Side-chain replacements in a minibinder against a YbaB/EbfC family protein

The target was a YbaB/EbfC family DNA-binding protein from Streptosporangiaceae, or possibly one domain of it: MAYQRLTAGADMPTPPSPDDDVERLEQVLIQGRRMMERLQEARAGIRDLTGNAESADGLVKAVSNGQGDIVELRFDPRVMRLDPAALGGQVTRVLQAAQDDAARQARTIVDDALADTANLPEPLDERFIRDRVDQVARNLL

The starting design was a helical minibinder of 82 residues: SDEEFEEIAEWKQRVAEEKGELEALKAVVERLKREEDPRVAIFLFLLAPAVATRLLRRATGEEADELIDLVEEAYEALKRAR

The site comprised a helical stretch of the target from Asp21 to Arg47, another around Arg107 to Leu114, a loop containing Leu120 and Pro123, and residues near Gln67 and Ile129. The binder faced it mainly through helices 3 and 4. Every structure and effect on binding described here was computed, and none was measured.

In round 1, K79A was predicted to make binding weaker. Lys79, in binder helix 4, had rested against target Leu29, whereas alanine, probably too short, found no lasting partner. Binder Arg82 also lost contact with target Leu25, and the starting design was retained.

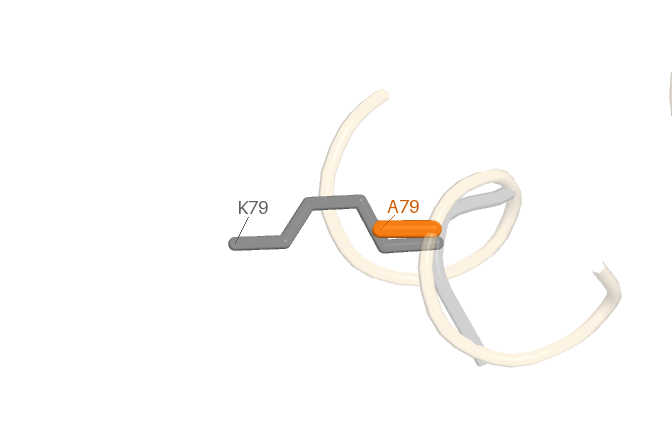
K79A, with the old binder laid onto the new pose, the old side chain gray and the new orange; target residues, blue elsewhere, are too distant to be drawn. Each close-up shows one of several predicted models, with close polar atoms joined by dashes; some don't hold up in repeat predictions, and the text doesn't count them.

With I68W/V71Q in place in round 2, the modelled binder plausibly bound far worse. In helix 4, Ile68 had lain against target Leu39 and Arg43, and Val71 against target Met36. The variant could not be placed reliably and was dropped. Either tryptophan's bulk or glutamine's polarity may have suited this largely nonpolar patch poorly.

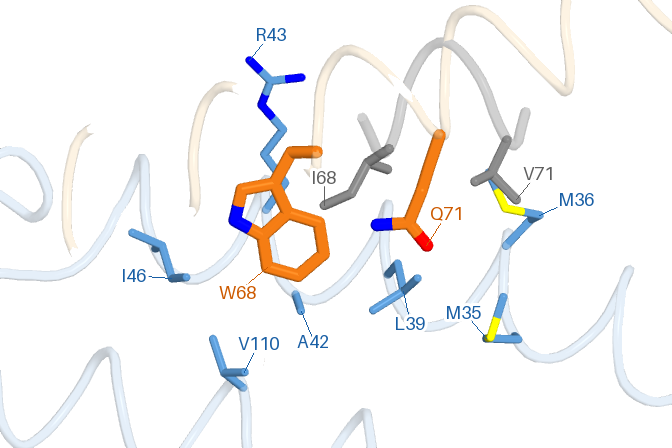
I68W/V71Q beside target Met36, Leu39 and Arg43.

In round 3, P49H seemed favorable to predicted binding and was carried forward. Histidine met the same target residues as proline, Met35 and Leu120, so the contacts did not explain the gain. It may have filled the space better, or removing proline may have steadied binder helix 3.

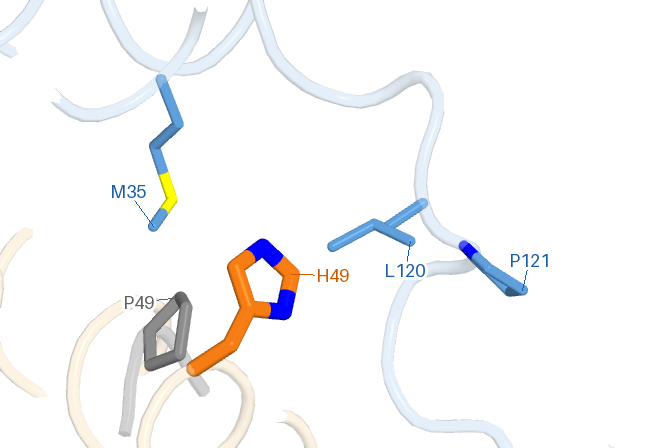
P49H beside target Met35, Leu120 and Pro121.

In round 4, E72L/K79E made computed binding stronger, and both helix 4 replacements were kept. Glu72 had touched target Met36, hydrogen-bonded to Gln40 and paired with Arg43; leucine gave up the polar bonds and lay against Met36 and Gln40. Binder Lys79 by then had no steady partner, whereas glutamate formed a salt bridge with target Arg33. The pose also shifted, and neither replacement could be credited alone.

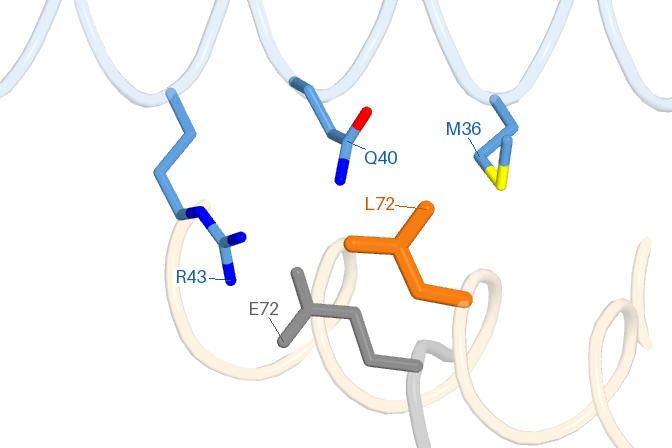
E72L beside target Met36, Gln40 and Arg43.

With R57I in round 5, the binder was expected to bind far worse than the best design so far. Arg57, in helix 3, had made a backbone hydrogen bond with target Arg107, and the rejected variant had no dependable pose. Isoleucine, branched close to the backbone, may have disturbed the end of the helix.

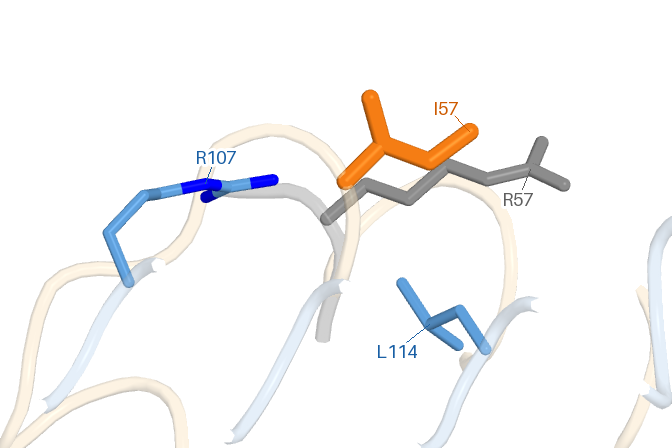
R57I beside target Arg107 and Leu114.

In round 6, R39K/A81L appeared inconsequential for predicted binding and was not adopted. Lysine in helix 3 preserved arginine's positive charge and its contact with target Asp21. In helix 4, Ala81 had lacked a steady partner, and leucine only grazed target Leu25.

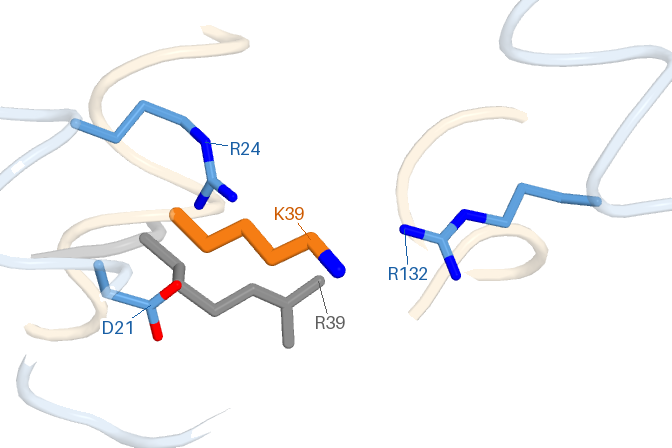
R39K beside target Asp21, Arg24 and Arg132.

In round 7, A50Q left modelled binding about the same and was set aside. Ala50, in helix 3, had brushed target Pro123; glutamine settled against it and hydrogen-bonded to target Glu122. Binder Asp2 and Leu47 also gained contacts with target Arg130 and Pro123, respectively. The cost of taking polar groups out of water may have offset these additions.

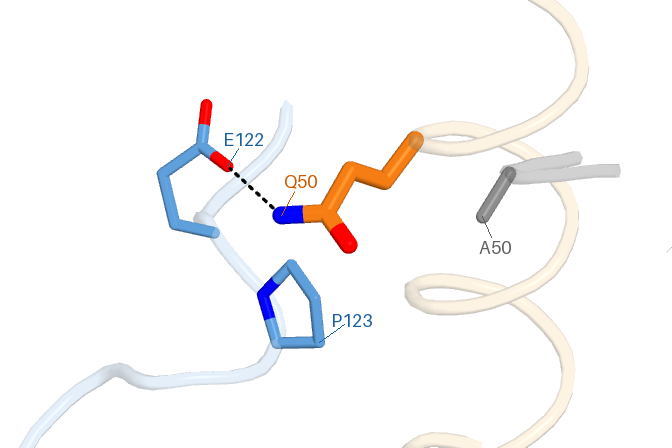
A50Q beside target Glu122 and Pro123.

With I68K in place in round 8, predicted binding was far worse, and isoleucine stayed. Its packing against target Leu39 and Arg43 gave way to an uncertain pose. A positive charge was probably ill suited to a spot between a leucine and an arginine.

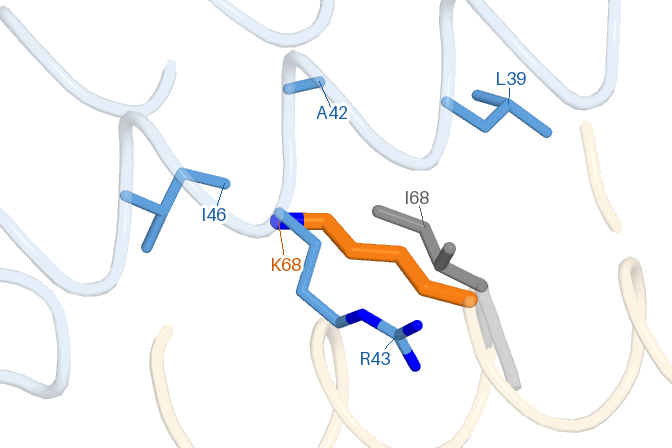
I68K, laid onto the earlier design's pose, beside target Leu39, Ala42, Arg43 and Ile46.

In round 9, I68G/L78R seemed highly unfavorable to computed binding and was discarded. Glycine removed the side chain that had met target Leu39 and Arg43, while arginine put a charge where Leu78, also in helix 4, had met target Leu25 and Leu29. No reliable pose emerged, and either loss of hydrophobic packing could have been responsible.

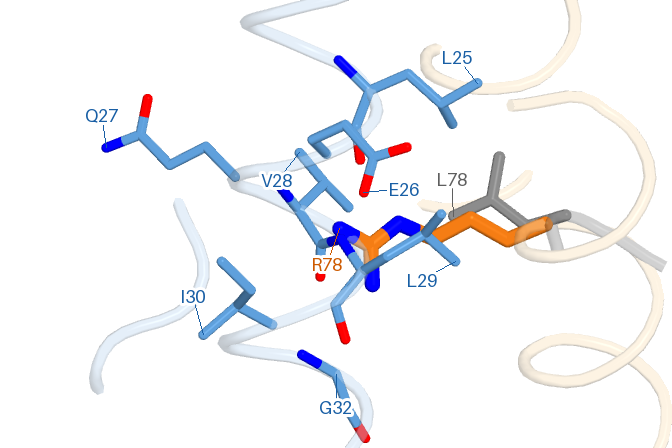
L78R, laid onto the earlier design's pose, beside target Leu25, Val28 and Leu29.

In round 10, Y75F made predicted binding little different, and tyrosine remained in helix 4. Phenylalanine lost the packing and backbone hydrogen bond with target Leu29 but still covered Gly32, Arg33 and Met36, while binder Val71 regained contact with that methionine. The hydroxyl therefore looked dispensable.

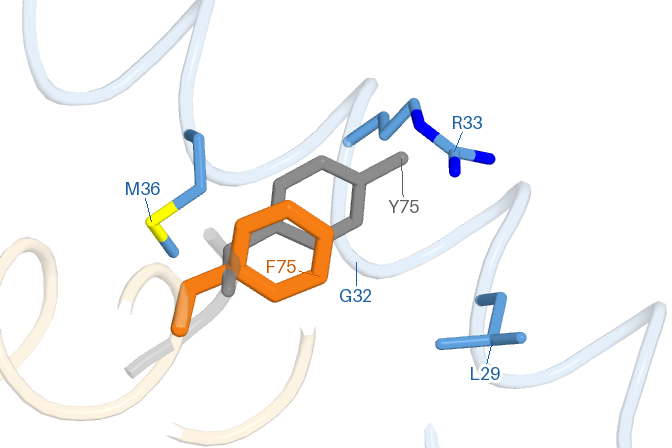
Y75F beside target Leu29, Gly32, Arg33 and Met36.

With R57P in round 11, the modelled binder bound far worse and was rejected. Proline preserved this position's backbone hydrogen bond with target Arg107 and added contact with target Leu114, but binder Ala59 lost its own backbone bond to Arg107. As with isoleucine, distortion at the end of helix 3 was a plausible cause.

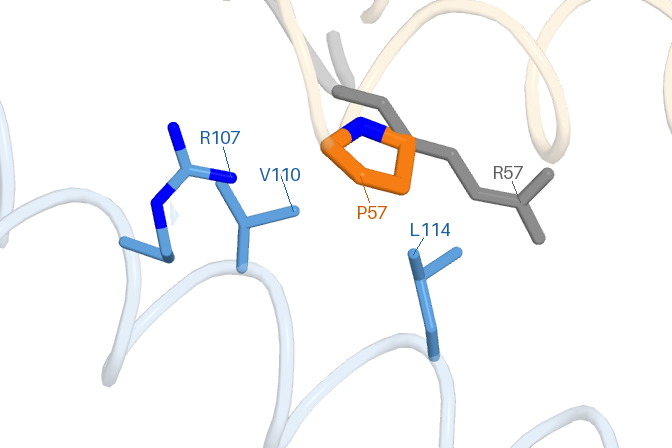
R57P beside target Arg107, Val110 and Leu114.

In round 12, L46A, placed in the best design so far, appeared strongly unfavorable to predicted binding and was not kept. Leu46, in helix 3, had only skimmed target Pro123. Alanine met target Ile129 in a shifted pose, and binder Asp65 stopped packing against target Arg43. Leucine's bulk may have helped set the binder's orientation despite its slight direct contact.

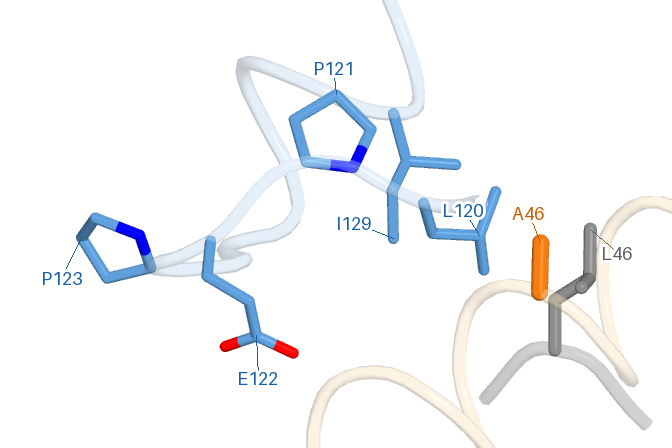
L46A beside target Leu120, Pro123 and Ile129.

In round 13, D65K made no appreciable difference to computed binding and was passed over. Asp65, in helix 4, had formed salt bridges with target Arg43 and Arg47, whereas lysine scarcely reached Arg43 and Gln67. Other contacts rearranged, with binder Ile68 gaining target Ala42 and binder Tyr75 losing target Arg33. The salt bridges apparently offered little net benefit.

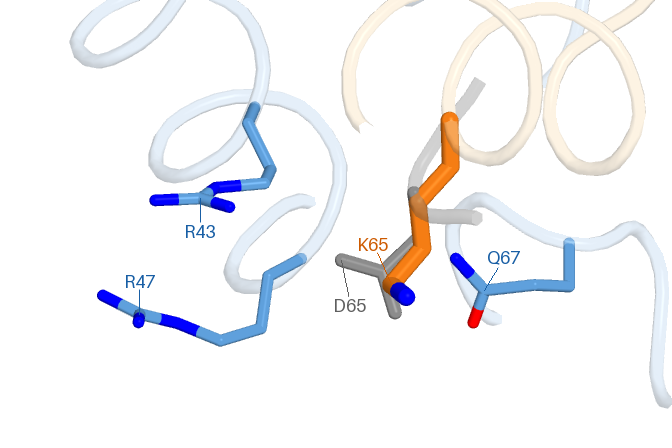
D65K beside target Arg43, Arg47 and Gln67.

With R58D in place in round 14, the binder was expected to bind about as well as before, and arginine was retained. Both side chains, at the end of helix 3, made only glancing contact with target Arg107, which may explain why charge reversal mattered so little.

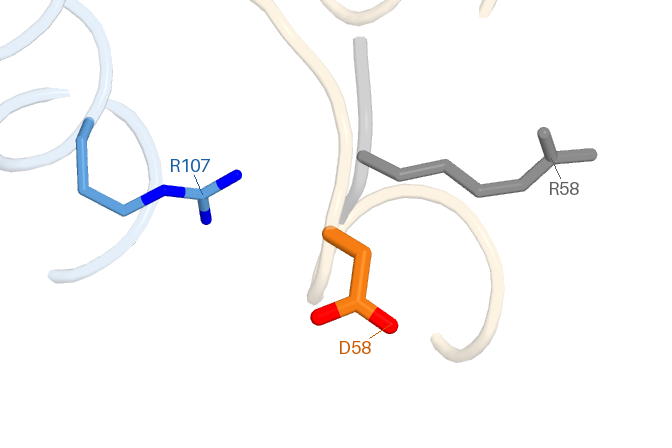
R58D beside target Arg107.

In round 15, D65V seemed favorable to predicted binding and entered the best design so far. Valine exchanged the salt bridges with target Arg43 and Arg47 for packing against Arg43 and Ile46. Binder Phe43 and Val71 also gained contacts with target Val133 and Met36, respectively. Since aspartate and lysine had fared alike, nonpolar contact probably counted for more here than either charge.

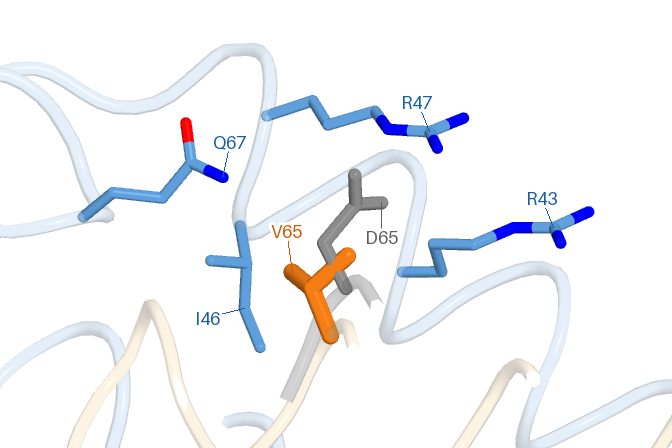
D65V beside target Arg43, Ile46, Arg47 and Gln67.

In round 16, H49P/V65D made modelled binding far weaker, so His49 and Val65 stayed. Histidine had lain against target Met35 and Leu120, and valine against target Arg43 and Ile46; reverting both left the pose unresolved. This agreed with their earlier gains, though it did not separate their contributions.

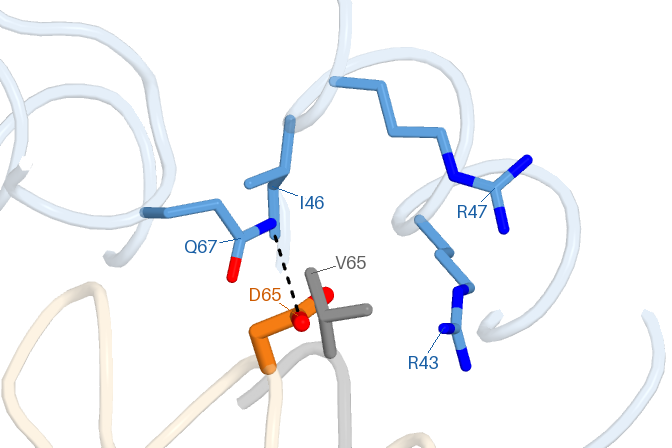
V65D beside target Arg43, Ile46, Arg47 and Gln67.

With L56E in round 17, the binder was predicted to bind far worse, and leucine was kept. Leu56, in helix 3, had nestled against target Val110 and Leu114 and made a backbone hydrogen bond with Arg107. The variant could not be positioned with confidence, perhaps because burying a carboxylate on that hydrophobic surface was costly.

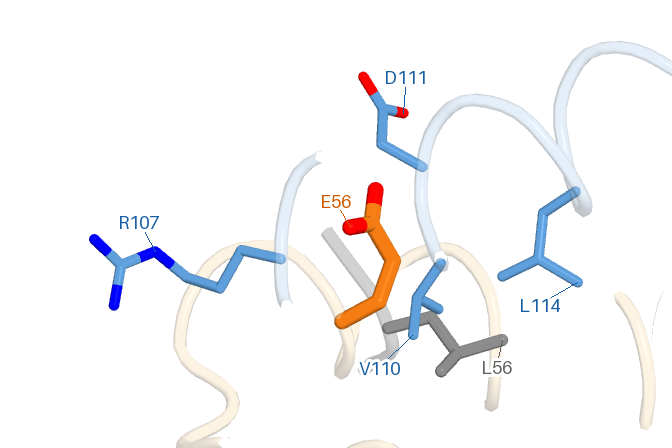
L56E beside target Arg107, Val110, Asp111 and Leu114.

In round 18, R39Y seemed inconsequential for computed binding and was not adopted. Tyrosine maintained arginine's contact with target Asp21 and added one with Arg24, but binder Phe43 lost target Val133, possibly cancelling any benefit.

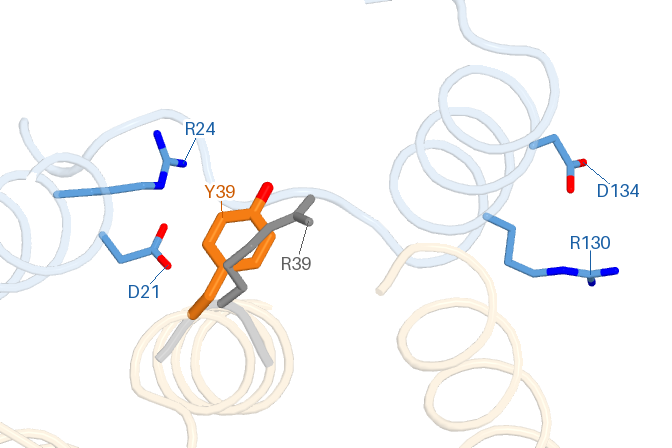
R39Y beside target Asp21, Arg24, Arg130 and Asp134.

The best design overall carried P49H/D65V/E72L/K79E, had a confidently modelled interface and was predicted to bind far better than the start: SDEEFEEIAEWKQRVAEEKGELEALKAVVERLKREEDPRVAIFLFLLAHAVATRLLRRATGEEAVELIDLVLEAYEALERAR

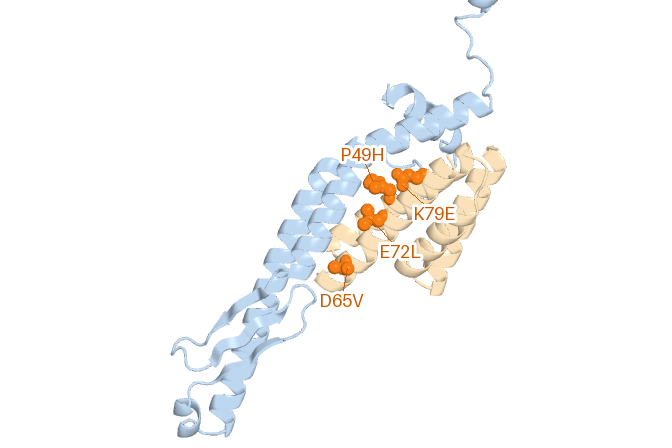
The final complex, with the target pale blue, the binder pale orange and side chains that differ from the start as orange spheres.

The predictions favored a largely hydrophobic face on binder helix 4, with Val65, Ile68, Val71, Leu72, Tyr75 and Leu78 following the target helix from Ile46 back to Leu25. Valine did better than either charge at position 65, every variant lacking Ile68 fared far worse, and either tyrosine or phenylalanine served at 75. Leu72 and Glu79 were supported only as a pair, and in the final model Glu79 lay against target Leu29 without its salt bridge.

On binder helix 3, the predictions favored histidine over proline at 49, against target Met35 and Leu120, and leucine at both 46 and 56. They also favored keeping Arg57, where the binder's backbone met target Arg107. The changes to avoid were charge at 56 or 68, a small side chain at 46, and proline or isoleucine at 57. Extra contacts from binder positions 39, 50 and 81 brought no clear predicted gain.